# Reading a three-helix binder against a response regulator

The target is a response regulator from Hyphomonadaceae, possibly one domain of a longer protein. The binder is a minibinder of 88 residues folded into three helices. Nothing described here has been made or tested in a laboratory: structures and binding effects alike are computed.

Target sequence: MSSTNLSSDRAKAAPASRLILVEDDENVRRSMTMLLRARGFRIDAFRNGTELLMMNGQHGGDCLLIDYKMPRIDGLELMRRTREINDRTPAIMITGFYSDSLQERALQVGYSRVVEKPSTPAILEDTIRQMLS

Starting binder sequence: SEEKKEKYKEKASKLLWVAVLLAGFDKKSKEAANALTNFLKKIKALGELKPEKKKKYKKGLENVKEAAKDEKLKERAEKALKILEKIN

A model of the two together, with the target as the first chain:
Amino acid sequence: MSSTNLSSDRAKAAPASRLILVEDDENVRRSMTMLLRARGFRIDAFRNGTELLMMNGQHGGDCLLIDYKMPRIDGLELMRRTREINDRTPAIMITGFYSDSLQERALQVGYSRVVEKPSTPAILEDTIRQMLS
Amino acid sequence: SEEKKEKYKEKASKLLWVAVLLAGFDKKSKEAANALTNFLKKIKALGELKPEKKKKYKKGLENVKEAAKDEKLKERAEKALKILEKIN
């Protein structure tokens, strides 16, 4: 598979990247899944951190998308546990509670980016594609 | 309580997010409009919003309006912007 393809041929060059979504709200989870699939990604969605952790790093994803506010295991704790099992998959935190302090804590536990809700689908997609490049 | 208010803000943010995510899908305009209606119910129940949160909700509603292909959804986003502006 050649890496010489340019942006105009991107959709035809490689298998779709797989995204792993962890989001406890059913409507957000469903809407995100629909949007990201429409933008050409494969996506597996989990209801909580426990479901992801049970995969023991064998989720096959190229990028994790993890909501910050979740019951029981929030996005910060989920990332700590993910890194403890040596899952080094690039990760984006998605939050409605952005602050410089949260961004600093997220980076410390292993996230590469923090995306604030309600950002546009284009911003989310661009951030994901930057992570995959 | 403050804890209940934080949960309402969390739910409001998720509802607005659903509306933003779905706004560009013509077949999902009814679902997006329902999410906006429920968003408005949550922010009205709060009664007041910090300026930073108000600004973020305004941007989200503008994103829905810009992305919407359905005129009724666009009109609902416009109405929501007017309601948001009046919240202290």

## The site on the target

The site combines several surfaces. One is acidic, formed by the target's Glu23, Asp24, Asp25 and Asp67. Beside it runs a target helix that offers Asn27, Val28, Arg30, Ser31, Met32, Met34, Leu35 and Ala38, a mix of polar and greasy side chains. On the other side lie Gly96 and Phe97, then the stretch from Glu116 to Pro121, with Leu124 beyond.

The binder's helix 1 does most of the work. In the starting model its Lys14 forms salt bridges with target Glu23, Asp24 and Asp67, a natural match of positive to negative charge. Trp17, Val18, Leu21 and Leu22 lie along the target helix, and Phe25, in the loop after helix 1, covers Met34, Leu35 and Ala38. Helix 3 reaches the Gly96 and Glu116–Thr120 region through Lys53, Lys56 and Asn63.

Each trial below is compared with the working design, meaning the best binder found up to that point.

## Helix 1 along the target helix and Pro118–Pro121

Trial 1 puts asparagine in place of Leu21. In the working design, Leu21 sits in helix 1 and rests against target Ser31 and Met32. The substitution is predicted to be very harmful, and the working design stays as it is. The model no longer places residue 21 reliably against the target, so its new contacts cannot be read. A likely reason is that a polar amide replaces a greasy side chain where Met32 offers a greasy partner.

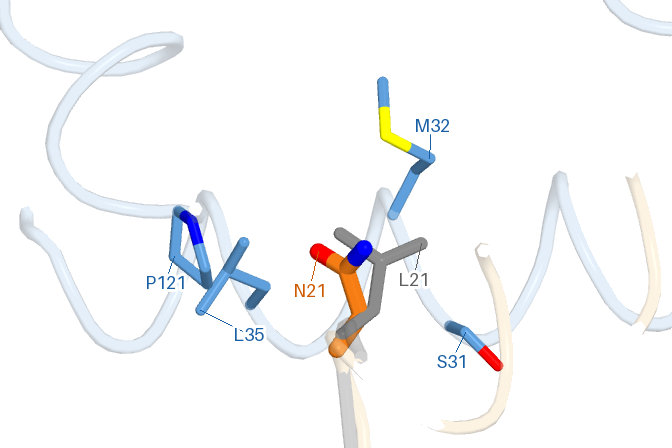
Asparagine in place of Leu21, laid onto the earlier design's pose, with the old side chain gray, the new one orange and target residues Ser31, Met32, Leu35 and Pro121 blue. These views use one predicted model apiece and draw its polar contacts as dashes; the text goes by what most predictions agree on, which may be fewer bonds.

Trial 2 moves one residue back, with alanine in place of Val20. Val20 makes only light contact with target Pro118, Ser119, Thr120 and Pro121. Predicted affinity is lower, so Val20 is kept. Alanine grazes only Ser119 and Pro121, while Trp17 gains a contact with target Leu124 that does not make up the difference. The smaller side chain probably leaves this edge less well filled.

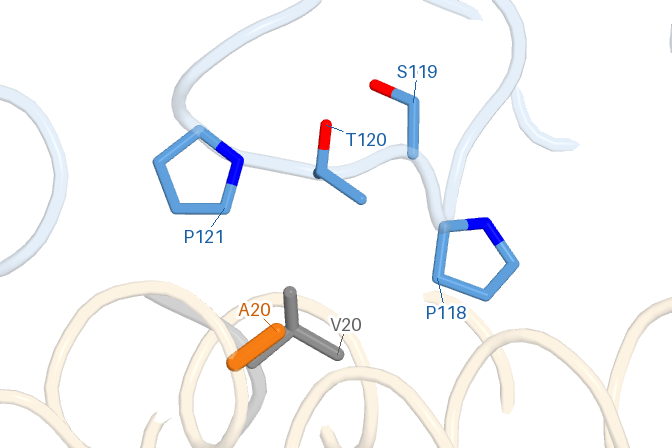
Alanine in place of Val20, near target residues Pro118, Ser119, Thr120 and Pro121.

Trial 3 tests proline in place of Val20, at the same lightly touching position. This variant ranks far lower than the working design, which is retained. Residue 20 loses any dependable placement in the model. Proline lacks the backbone N–H that helices use for hydrogen bonding, so damage to helix 1 itself is the probable cause.

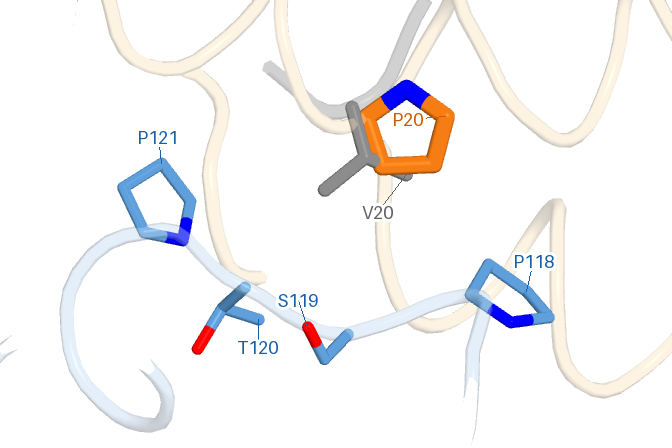
Proline in place of Val20, near target residues Pro118, Ser119, Thr120 and Pro121.

Trial 4 tries glutamate in place of Val20, again starting from slight contact with Pro118 through Pro121. The result is expected to be a much weaker binder, and valine remains. The contacts do not explain this: glutamate touches the same four target residues, just as lightly. One inference is that a charged group is poorly suited to a spot bordered by two prolines.

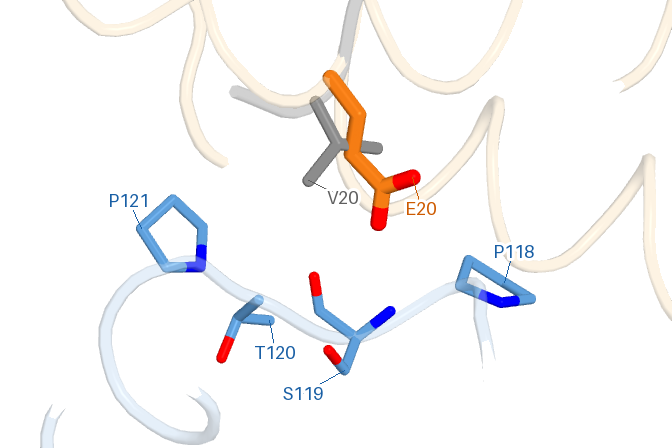
Glutamate in place of Val20, near target residues Pro118, Ser119, Thr120 and Pro121.

Trial 5 places tyrosine in place of Val18. This helix 1 valine sits against target Asn27 and Val28. By the score the variant is far inferior, and it is not carried forward. Tyrosine keeps Asn27 but trades Val28 for Ser31, and the binder's neighboring Lys14 also loses its contact with Val28. The larger ring probably does not fit in the space that valine occupies.

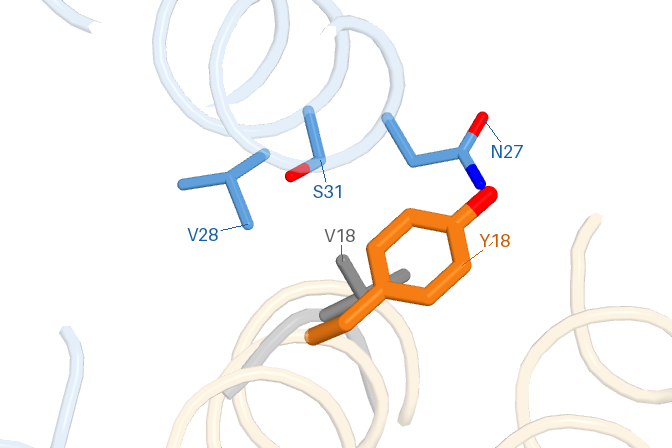
Tyrosine in place of Val18, near target residues Asn27, Val28 and Ser31.

Trial 6 stays at this position, with isoleucine in place of Val18 and the same starting contacts, Asn27 and Val28. The substitution is predicted to be neutral, and the working design still holds valine. Isoleucine meets the same two target residues. It is only slightly larger than valine and just as greasy, which plausibly explains why so little changes.

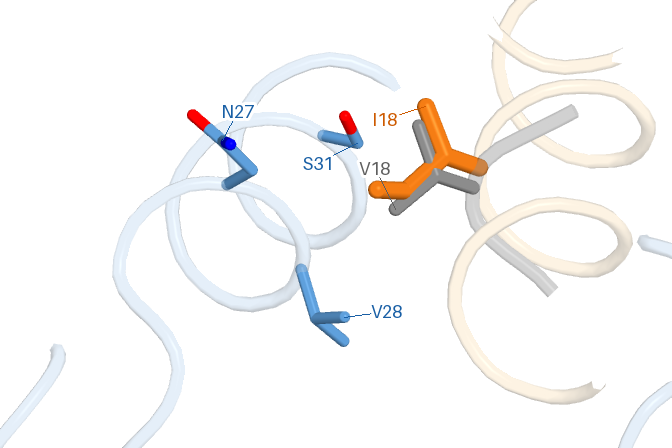
Isoleucine in place of Val18, near target residues Asn27, Val28 and Ser31.

## The loop after helix 1, and the aromatic at position 17

Trial 7 introduces aspartate in place of Phe25. In the loop after helix 1, the phenylalanine ring lies against target Met34, Leu35 and Ala38. Predicted affinity falls sharply, and Phe25 stays. Aspartate keeps no lasting contact with the target. A small, charged side chain has little to offer three greasy neighbors, which is the likely reason for the loss.

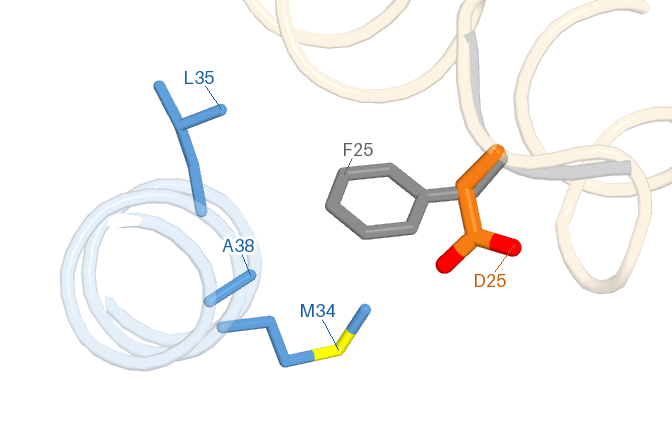
Aspartate in place of Phe25, near target residues Met34, Leu35 and Ala38.

Trial 8 exchanges one aromatic for another: phenylalanine in place of Trp17. From the middle of helix 1, the tryptophan spans target Val28, Met32, Lys117, Pro118 and Ser119. The variant ranks higher and becomes the new working design. Phenylalanine meets all five of the same residues. Elsewhere, binder Lys56 gives up its salt bridge with target Glu116 and settles against Pro118 as well. These contacts do not clearly account for the gain; perhaps the smaller ring simply fits with less strain.

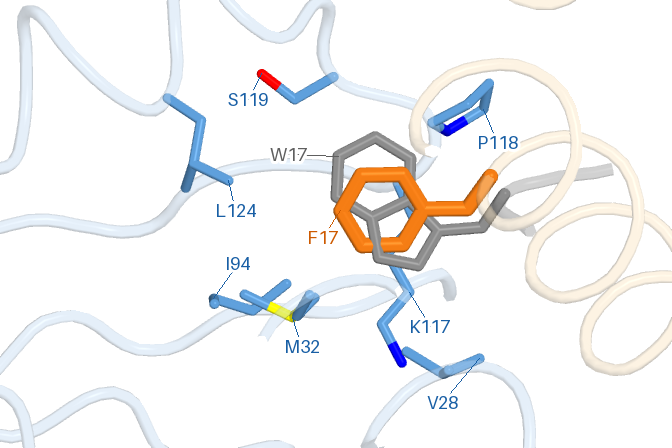
Phenylalanine in place of Trp17, near target residues Val28, Met32, Ile94, Lys117, Pro118, Ser119 and Leu124.

## The start of helix 2, the end of helix 1, and Lys69

Trial 9 shortens an acid, with aspartate in place of Glu31. At the start of helix 2, Glu31 forms a salt bridge with target Arg30. The change is expected to make no real difference to binding, and Glu31 is kept. Aspartate holds no consistent contact with the target, probably because its side chain is shorter. The lost salt bridge therefore seems to contribute little to the prediction.

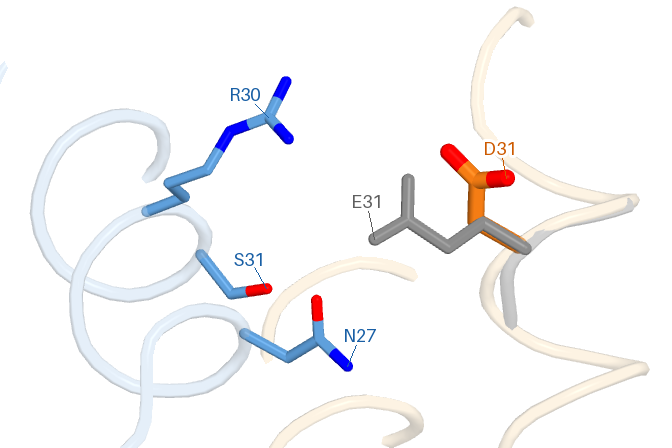
Aspartate in place of Glu31, near target residues Asn27, Arg30 and Ser31.

Trial 10 returns to helix 1, with proline in place of Leu22. The leucine leans on target Ser31. The substitution is predicted to be severely harmful, and the working design is unchanged. As with proline at position 20, the model gives no trustworthy position for the new residue. Disruption of the helix is again the simplest inference.

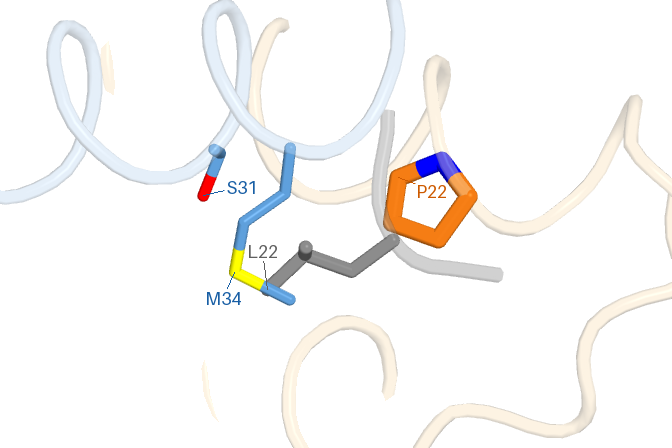
Proline in place of Leu22, near target residues Ser31 and Met34.

Trial 11 removes a charge, with glutamine in place of Glu10. Near the beginning of helix 1, Glu10 lies against target Lys69; in the starting model it also sat close to the acidic Asp67. The variant scores level with the working design, which is not replaced. Glutamine touches Lys69 and also Phe97. It is nearly the same size as glutamate, and any benefit from dropping the negative charge is too small to show.

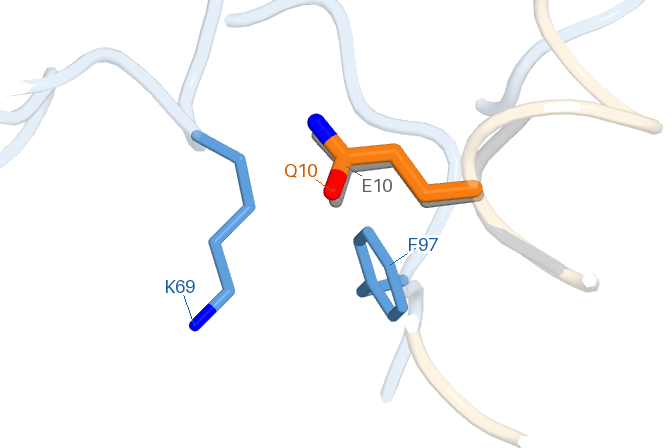
Glutamine in place of Glu10, near target residues Lys69 and Phe97.

## Helix 3 against Glu116–Pro118

Trial 12 trims a long side chain, with alanine in place of Lys56. In the working design this helix 3 lysine lies along target Glu116 and Pro118, without the salt bridge seen at the start. The substitution is predicted to be harmless but no improvement, so lysine remains. Alanine only brushes the same two residues. Apparently the bulk of the lysine was adding little.

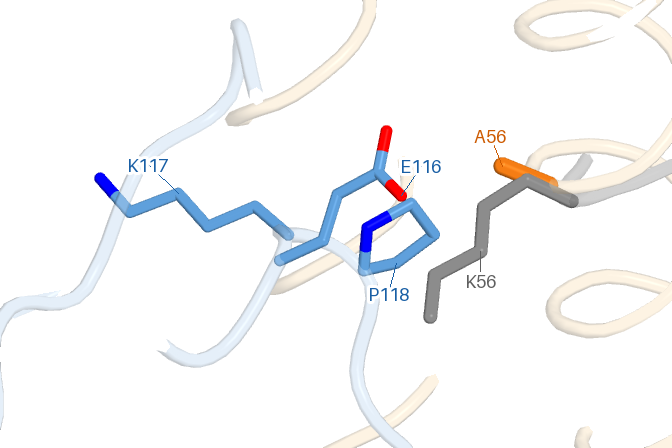
Alanine in place of Lys56, near target residues Glu116, Lys117 and Pro118.

Trial 13 reverses the charge, with glutamate in place of Lys56, which again begins in contact with Glu116 and Pro118. The variant is expected to be a weaker binder and is set aside. Glutamate lightly touches Gly96, Lys117 and Pro118 but no longer Glu116, and Phe17 loses its contact with Ser119. Repulsion between two negative charges, the new one and Glu116, is a reasonable inference.

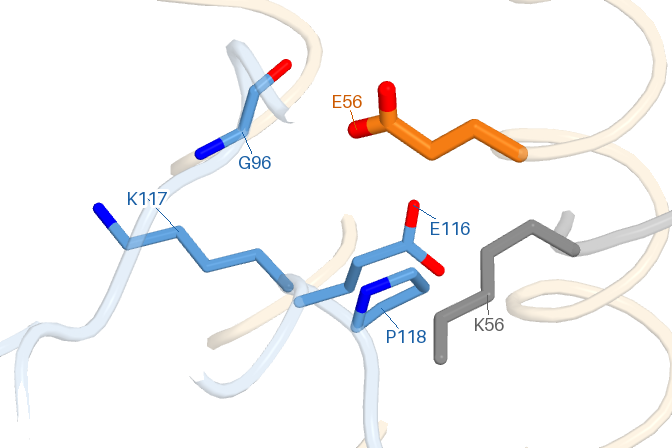
Glutamate in place of Lys56, near target residues Gly96, Glu116, Lys117 and Pro118.

Trial 14 brings in a large aromatic, tyrosine in place of Lys56, with the same contacts to Glu116 and Pro118 at stake. It ranks lower than the working design, and lysine stays. Tyrosine sits against Gly96 and Pro118, and binder Asn63 gains a hydrogen bond to the backbone of Pro118. Against that, Glu116 is lost, as is the contact between Phe17 and Ser119. The contacts point both ways, but a ring may be too bulky here.

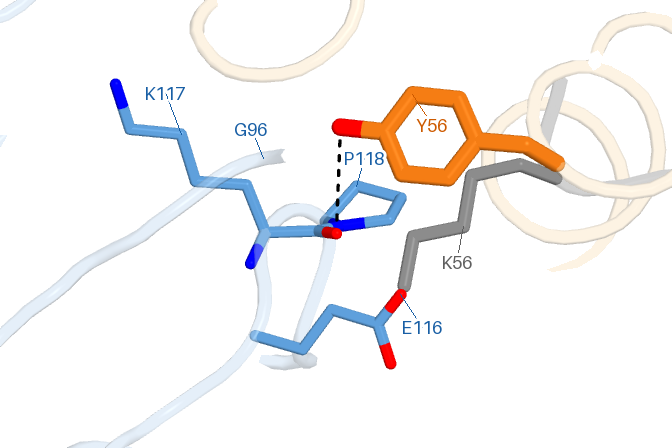
Tyrosine in place of Lys56, with the old binder laid onto the new pose, near target residues Gly96, Glu116, Lys117 and Pro118.

## The loop and helix 3 revisited

Trial 15 sets glutamate in place of Lys28. This lysine, in the loop after helix 1, rests against target Met34. Predicted affinity is essentially unchanged, and Lys28 is retained. Glutamate keeps Met34 and adds a salt bridge with target Arg30. Opposite charges explain the new contact, but, as at position 31, a salt bridge to Arg30 seems to bring little.

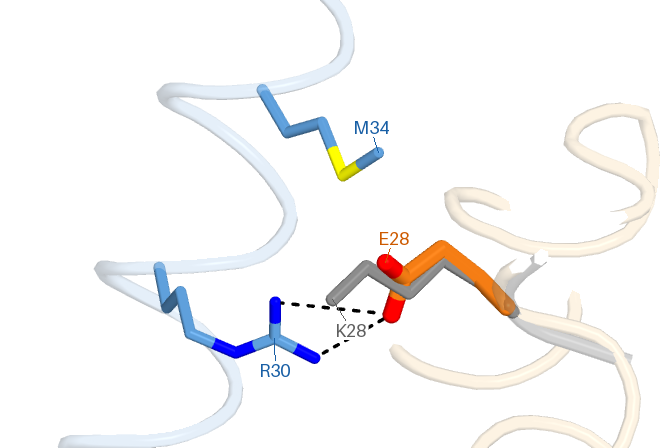
Glutamate in place of Lys28, near target residues Arg30 and Met34.

Trial 16 comes back to helix 3, with asparagine in place of Lys56, whose contacts are still Glu116 and Pro118. The result is superior by the score and becomes the working design. Asparagine keeps both contacts, and its side chain adds a hydrogen bond to the backbone of Pro118. Nearby, binder Lys53 gains one to the backbone of Lys117. A compact, uncharged, polar side chain probably suits this spot because it can bond to the backbone without bringing a charge.

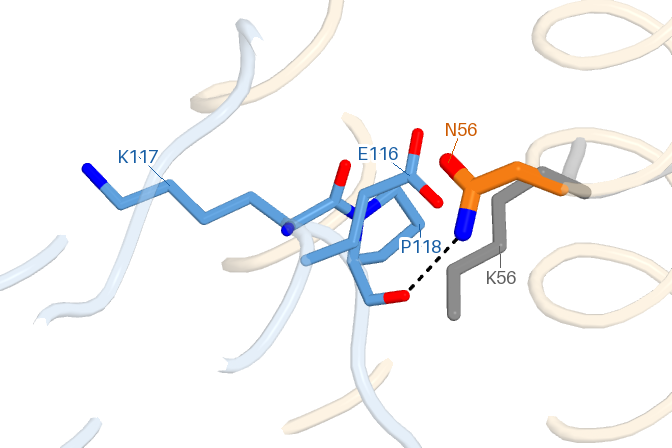
Asparagine in place of Lys56, near target residues Glu116, Lys117 and Pro118.

Trial 17 substitutes histidine in place of Phe25, the loop residue that covers Met34, Leu35 and Ala38. The substitution is predicted to be harmful, and phenylalanine is kept. Histidine still reaches Met34 but loses Leu35 and Ala38. It is aromatic but more polar than phenylalanine, which probably makes it a poorer partner for this greasy patch.

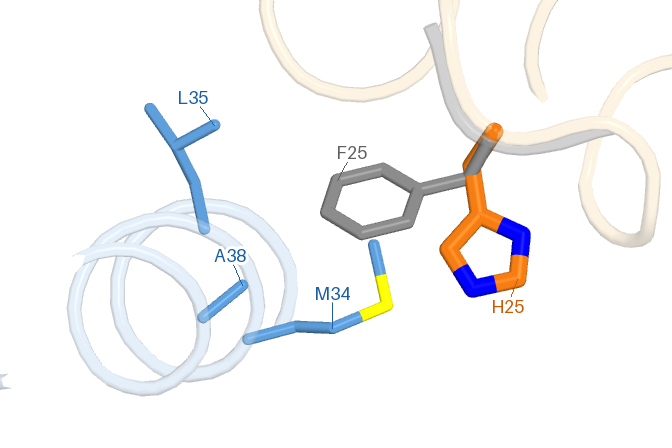
Histidine in place of Phe25, near target residues Met34, Leu35 and Ala38.

## The final complex

The best design overall is the one from trial 16. It differs from the start at two positions, phenylalanine for Trp17 and asparagine for Lys56, and its predicted affinity is much higher than that of the starting binder.

Final binder sequence: SEEKKEKYKEKASKLLFVAVLLAGFDKKSKEAANALTNFLKKIKALGELKPEKKKNYKKGLENVKEAAKDEKLKERAEKALKILEKIN

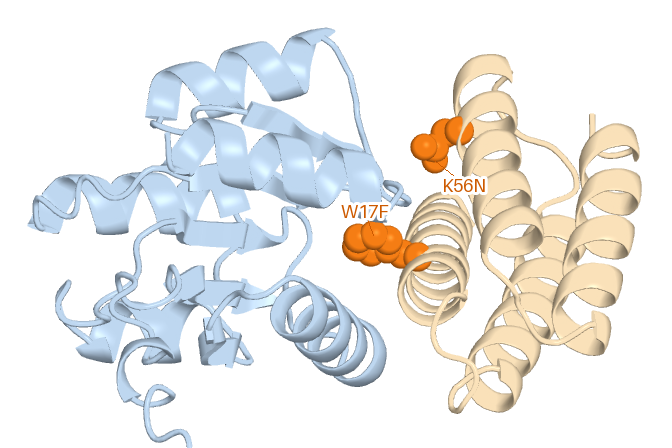
The whole final complex, with the target pale blue, the binder pale orange and the side chains that differ from the start, Phe17 and Asn56, shown as orange spheres.

## What this target wants from a binder

The predictions favor a greasy, intact helix 1 laid along the target helix. Position 21 calls for leucine rather than a polar residue. Position 18 accepts valine or isoleucine, but not tyrosine. Position 20 favors valine even though its contacts are light: alanine is worse, and glutamate much worse. Proline is strongly disfavored at both helix 1 positions where it was tried, 20 and 22.

Two positions want aromatic side chains. At 17, phenylalanine is preferred to tryptophan, though the contacts do not show clearly why. At 25, phenylalanine covers Met34, Leu35 and Ala38; histidine does this less well, and aspartate fails badly.

Position 56 favors asparagine, which bonds to the backbone of Pro118. Lysine and alanine are roughly equal behind it, while glutamate and tyrosine are worse. These comparisons were all made with phenylalanine already at 17, so they may not carry over to a binder with tryptophan there.

Not every contact matters equally. Glu10, Lys28 and Glu31 each tolerated the one change tried, and salt bridges to Arg30 brought no visible gain. Lys14, amid the target's acidic residues, and Lys53, near Gly96 and Glu116–Lys117, look well matched in charge or hydrogen bonding, but neither was substituted, so their importance is inferred from contacts alone.